Side-chain changes in a minibinder against a Bacillota deaminase domain

A tryptophan in a loop marked one edge of the binding site on the target, a CMP/dCMP-type deaminase domain-containing protein from Bacillota. All structures were computer models, and effects on binding were predicted from them rather than measured.

Target sequence: MYVGVCIDTACTLGVCAERNAIFNMITNGEDAIRRVIAVNWKGEAIPPCGACREFMAQLMPEDYRSIEIMMDYEKERVITLGDLTPEWWL

Starting binder, 89 residues: AWSYVVIESPKNNNTLSQWRKKIKKIRKVVKKNIKKIKIIIRLIKRVKKIRKKKIRIILKRILRRILIILQIRLSRELQQLQEELNSEA

In silico complex, binder last:
């Protein structure tokens, strides 16, 4: 399990929390994702942005469609990255 | 916008409910720490409206330094929790 936090800096040097968590995972020698949840400052589950969807797809070009995305923490509602990439170029 | 992310590896056999319980622990640590971060972000937004350049630069620099320190402290606390949760069977 890997946790990433968005760090806001000047001049748009910040990195999305998704990519921070993924870089943490890769540095620890893992290269595959089963499940993801992203949580905003209000405590709500949010979908990954388009750049992070593309990054996960390129990381796992054969399997990314099966990556689970939790969309509601309280109800445990899960969709897939395949649901968020219906007409993907990969 | 500010967020945090939790990723689970395929090597873990957690059920969705077990994973949610681990996320709950992470949410508590974030909630404990996020209040100060929110205050600093609001102050930075107000400083952008200050017309006097010297005052604006000094306050913005101080507030951004505080924000970075608070975010590093949160990240350290979450890294410790990550290690604890990864050691659980």
């Amino acid at each position: 399990m890997y946790v990433g936090v968005c760090i806001d800096t000047a001049c748009t040097l910040g990195v999305c929390a998704e990519r921070n968590a993924i870089f943490n995972m890769i540095t620890n020698g893992e290269d595959a994702i089963r499940r993801v949840i992203a949580v905003n400052w209000k405590g709500e589950a949010i979908p990954p942005c388009g750049a992070c969807r593309e990054f996960m797809a390129q990381l796992m070009p054969e399997d990314y469609r099966s990556i689970e995305i939790m969309m509601d923490y309280e109800k445990e509602r899960v969709i897939t990255l395949g649901d968020l990439t219906p007409e993907w170029w990969l | 916008a500010w967020s945090y992310v939790v990723i689970e590896s395929p090597k873990n056999n957690n059920t969705l409910s077990q994973w949610r319980k681990k996320i709950k622990k992470i949410r508590k640590v974030v909630k404990k720490n996020i209040k100060k971060i929110k205050i600093i972000i609001r102050l930075i937004k107000r400083v952008k409206k200050i017309r006097k350049k010297k005052i604006r630069i000094i306050l913005k620099r101080i507030l951004r330094r505080i924000l970075i320190i608070l975010q590093i402290r949160l990240s350290r606390e979450l890294q410790q929790l990550q290690e604890e949760l990864n050691s659980e069977a």

The binder's strand paired with target strands, and its two helices lay on either side. Binder W2 and K38 met the tryptophan, target W41. Below, residues belong to the binder unless assigned to the target. Each mutant was made from the current lead, initially the starting design, and compared with it.

1. A1Y with L78Y was predicted to weaken binding greatly. At the N-terminus, Y1 gained a backbone hydrogen bond to target D8 and touched target W41, but neighboring W2 lost its hold on target V5 and C6. In the second helix, Y78 reached target V5 as well as V3. The added bulk may have displaced the start of the strand.

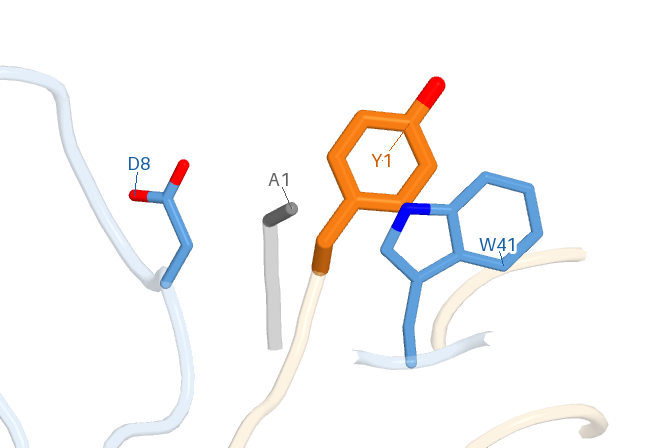
A1Y beside target D8 and W41, with the old binder laid onto the new pose, the old side chain gray, the new one orange and target residues blue. The close-ups each come from a single predicted structure, whose polar contacts are dashed; the description keeps to bonds found in a majority of the models.

2. The complex bearing R20W and L78V was likely looser than with the current lead. R20, in the first helix, had formed salt bridges with target E74 and E76. Tryptophan spread onto target I37 and M70 but could not pair with those charges, a plausible cost. V78 still touched target V3.

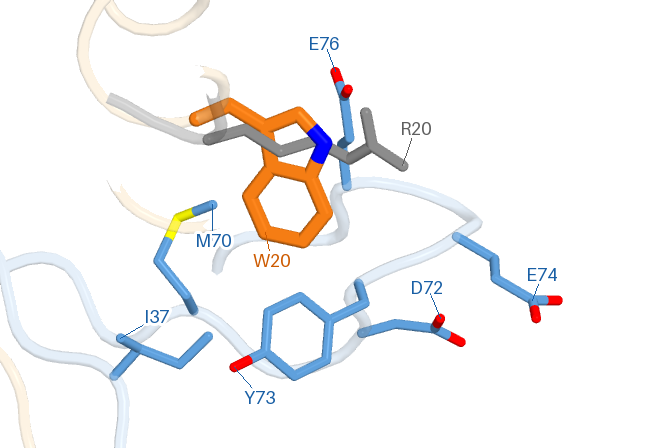
R20W with target I37, M70, D72, Y73, E74 and E76.

3. Mutant I23Y/R27K gave a predicted loss of affinity. In the first helix, Y23 added target V39 to the contacts with I37 and Y73. K27, however, gave up arginine's hydrogen bond to the target G43 backbone and its contact with target Y73, which may have outweighed the addition.

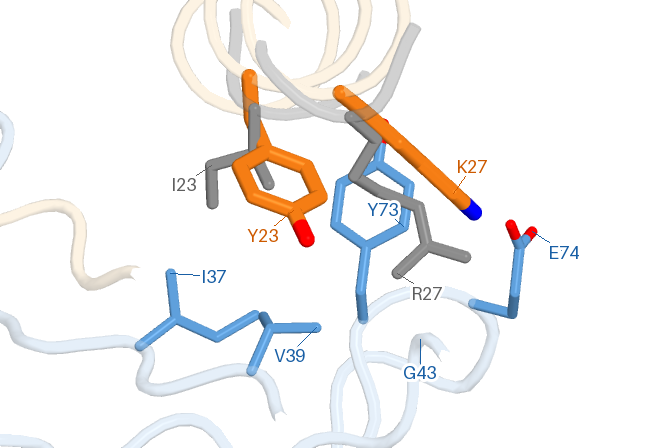
I23Y and R27K with target I37, V39, G43, Y73 and E74.

4. For Q82L with L85Y, modelled binding fell below that of the current lead. Late in the second helix, Q82 had hydrogen-bonded to target N24 and the target V3 backbone. Leucine offered only nonpolar contact, suggesting that the amide mattered. Y85, like leucine before it, rested against target M1.

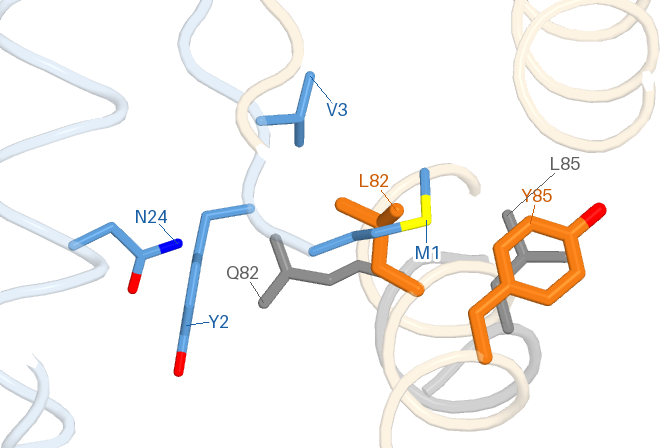
Q82L and L85Y with target M1, Y2, V3 and N24.

5. Owing to S17A and R20G, the complex was expected to weaken. Position 17 only grazed target E76 in either form. Glycine removed the salt bridges of R20 and its hydrogen bond to the target Y73 backbone, again pointing to a role for arginine. Glycine also tends to destabilize helices.

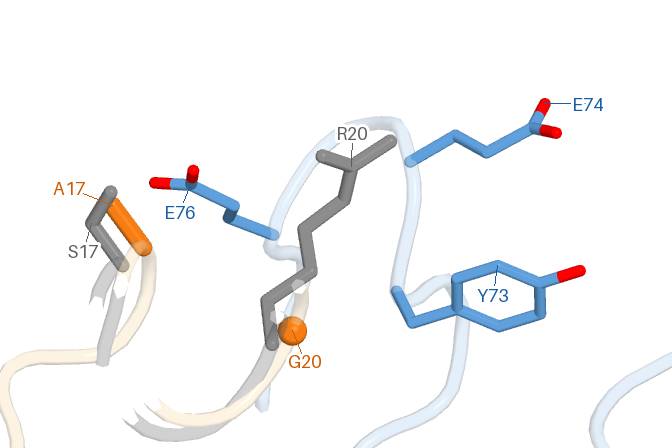
R20G and S17A with target Y73, E74 and E76.

6. With K38V and L74V, predicted affinity was about unchanged. V38, in the first helix, still touched target W41 but lost lysine's hydrogen bond to its backbone. Position 74 had scarcely reached target V5 even as leucine. The pair appeared tolerated but was not carried forward.

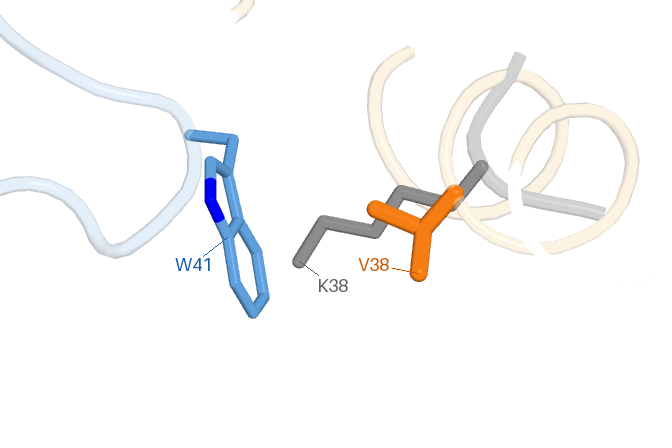
K38V with target W41.

7. S9K together with N14Y weakened predicted binding. In the loop after the strand, K9 replaced serine's hydrogen bond to target E30 with a salt bridge. Y14 kept a backbone hydrogen bond to target R35 but lost the one to R34. The new charge pair may not have compensated for a disturbed loop.

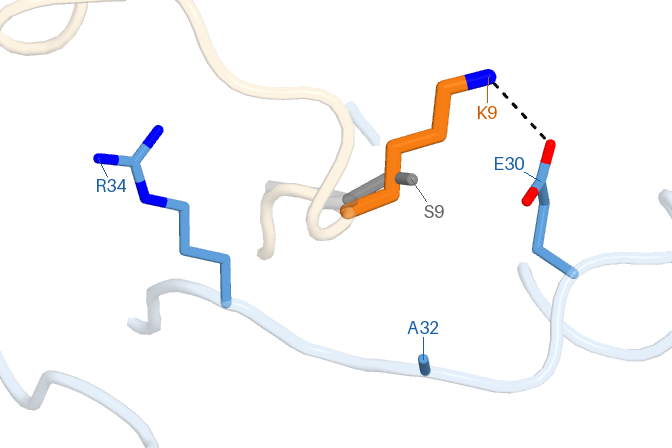
S9K with target E30, A32 and R34.

8. The complex carrying V5L, S9R and N86M was likely far looser than the lead's. On the strand, V5 faced target A17, E18, A21 and A38; leucine also reached target V36, perhaps crowding the space. R9 formed a salt bridge with target E30, while M86 lost asparagine's hydrogen bond to the target M1 backbone.

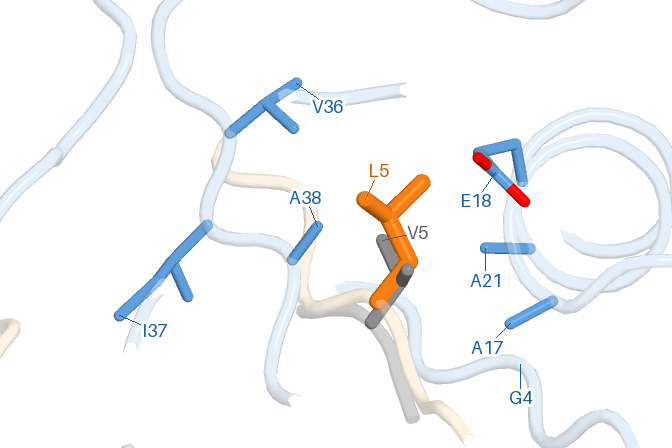
V5L with target G4, A17, E18, A21, V36, I37 and A38.

9. Mutant W2G/Y4F/S75Q gave a predicted gain in affinity. Glycine surrendered the contacts of W2 with target W41, and F4 kept its backbone pairing with target V39. In the second helix, S75 had made no lasting contact, whereas the longer Q75 hydrogen-bonded to target N20 and the backbones of target V3 and V5. These bonds offered a plausible explanation, although no change was tested alone. The mutant became the current lead.

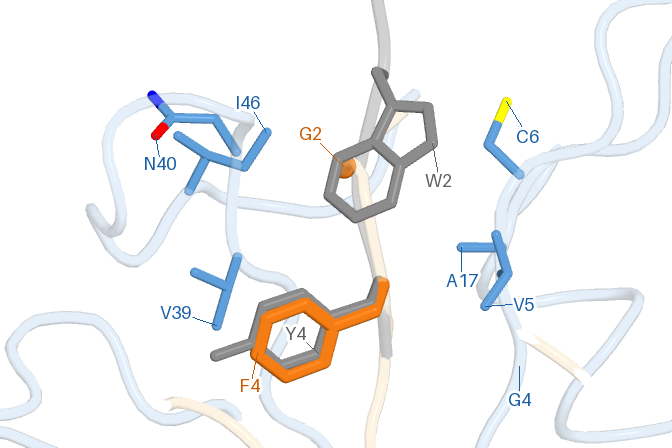
Y4F and W2G with target G4, V5, C6, A17, V39, N40 and I46.

10. For Q79N with N86F, the computed result was a loss of binding relative to the current lead. Both second-helix positions gave up hydrogen bonds. N79 was apparently too short to bond to target N24, and F86 had no polar group to offer the target M1 backbone.

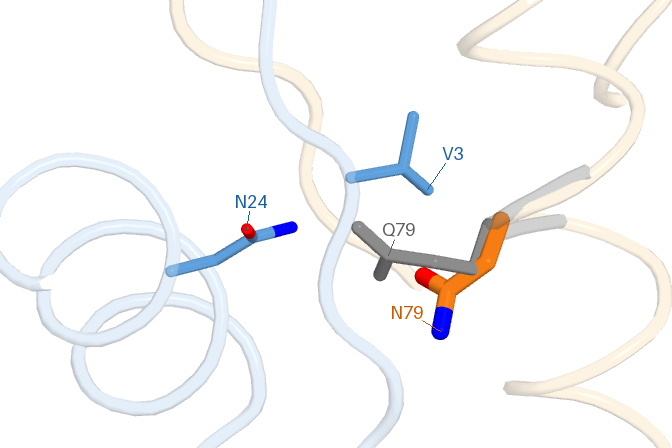
Q79N with target V3 and N24.

11. Owing to I26V and I68V, the modelled complex strengthened. V26, in the first helix, drew back from target M1, while V68, in the second, kept its contact with target T9. Elsewhere, S3 and K38 gained hydrogen bonds to the target W41 backbone, but the local contacts did not explain the result. Both changes were kept.

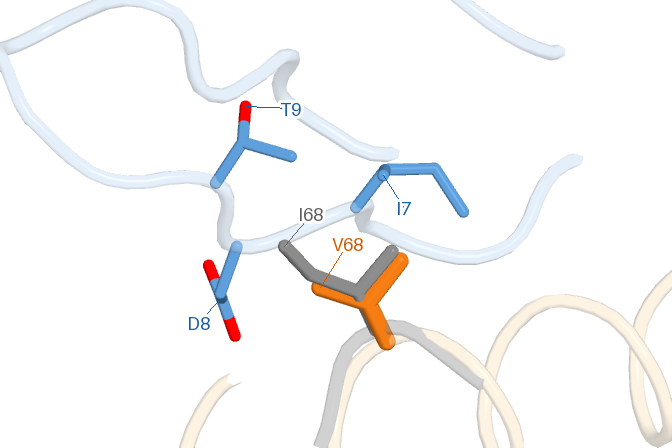
I68V with target I7, D8 and T9.

12. With V5A and I34Q, predicted affinity improved. Alanine lost contact with target A21 but retained target A17, E18 and A38 and the backbone pairing with target G4. In the first helix, Q34 still lay against target W41 and added a hydrogen bond to its backbone. An easier fit for the strand, the new bond, or both could have helped. This mutant became the current lead.

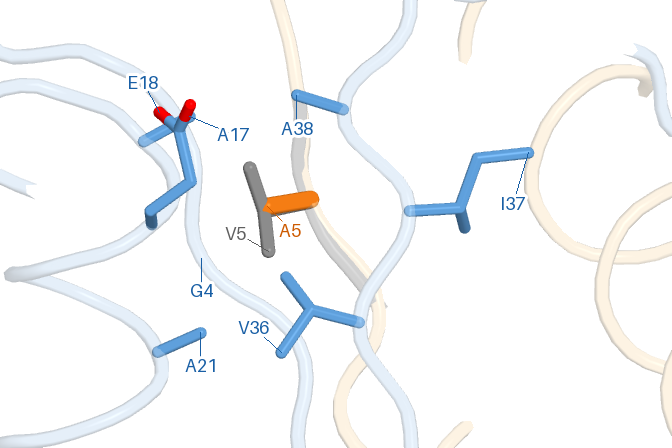
V5A with target G4, A17, E18, A21, V36, I37 and A38.

13. G2W, A5V and N86Q were predicted to weaken binding. The restored W2 and V5 touched more of the target, and Q86 preserved the hydrogen bond to target M1. However, A1 lost its hydrogen bond to target E18, and S3 lost its bonds to target V39. Larger side chains seemed to unseat the start of the strand.

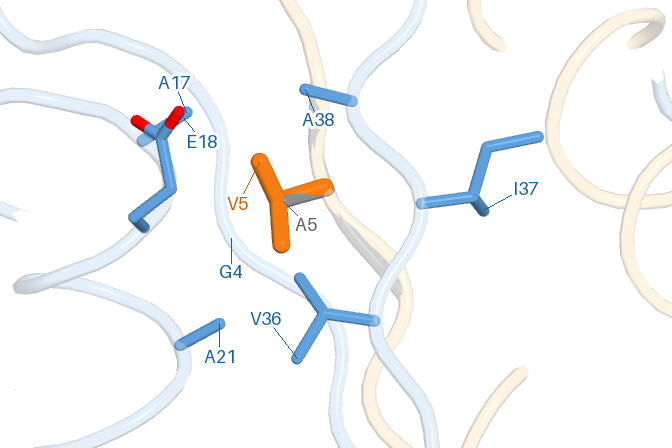
A5V with target G4, A17, E18, A21, V36, I37 and A38.

14. The complex bearing G2V and F4I was likely much looser than with the current lead. V2 engaged target W41, and I4 stayed paired with target V39. Yet A1 and S3 lost the same bonds as in the previous mutant, suggesting that glycine at position 2 allowed a better backbone path.

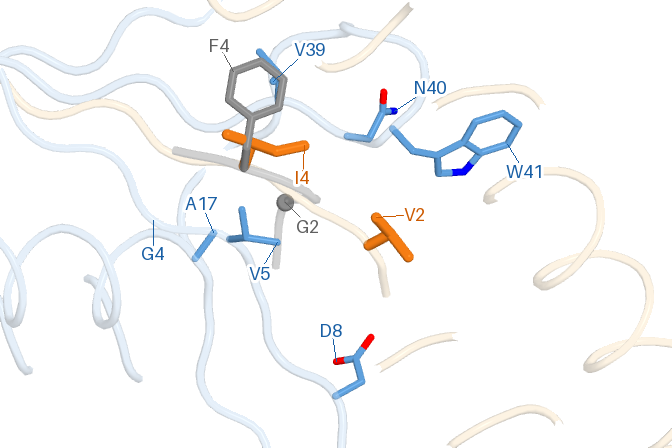
F4I and G2V with target G4, V5, D8, A17, V39, N40 and W41.

15. Mutant A5E/V26E gave a large predicted loss of affinity. E5 brought a carboxylate into largely nonpolar surroundings and close to target E18, where repulsion was likely. E26 lost most of valine's contact with target V3.

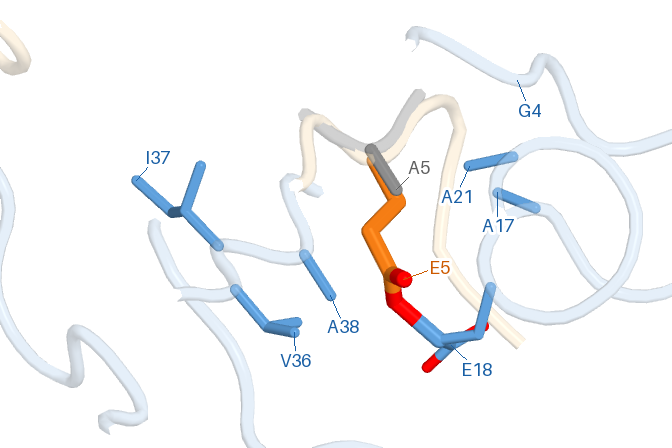
A5E with target G4, A17, E18, A21, V36, I37 and A38.

16. For F4Y, R64Y and L78Y, computed binding fell far below that of the current lead. Y4 and Y78 kept the contacts of their predecessors. In the second helix, Y64 still touched target T9 and A10 but lost arginine's hydrogen bond to the target D8 backbone. L78Y had also appeared in mutant 1, so crowding there was possible, though unproven.

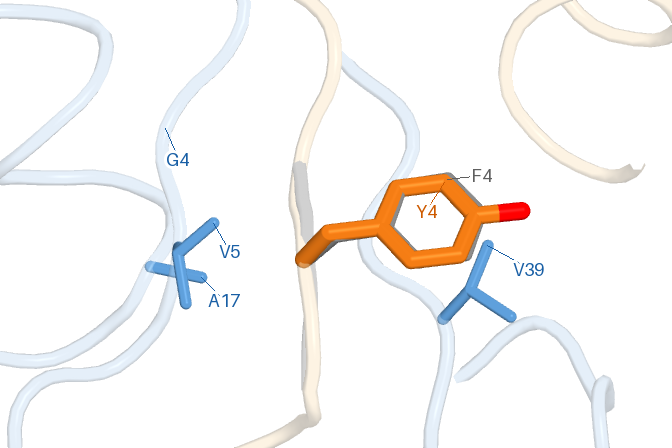
F4Y with target G4, V5, A17 and V39.

The best design was mutant 12, which carried W2G, Y4F, V5A, I26V, I34Q, I68V and S75Q. It was predicted to bind far better than the starting design, and its interface was modelled with confidence.

Final binder: AGSFAVIESPKNNNTLSQWRKKIKKVRKVVKKNQKKIKIIIRLIKRVKKIRKKKIRIILKRILRRILVILQIRLQRELQQLQEELNSEA

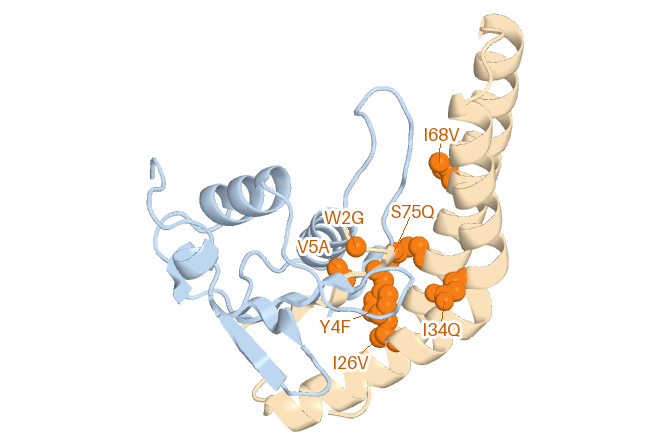
The whole final complex, with the target pale blue, the binder pale orange and side chains that differ from the start as orange spheres.

The predictions favored a binder whose strand, at positions 3 to 8, paired closely with the target backbone, with glycine at 2, phenylalanine at 4 and alanine at 5. I7, E8 and W19 were never varied; I7 and W19 supplied nonpolar contact, and E8 paired with target R34 and R35. In the first helix, the models favored arginine at 20 and 27, near target Y73 and E74, and glutamine at 34, against target W41. In the second, they favored Q75, Q79, Q82, N86 and R64 for hydrogen bonding, with leucine at 78. They argued against bulk at 2, 5 and 78, negative charge at 5, and trading hydrogen bonds for nonpolar contact. Because every mutant combined changes, each single-position preference remained an inference.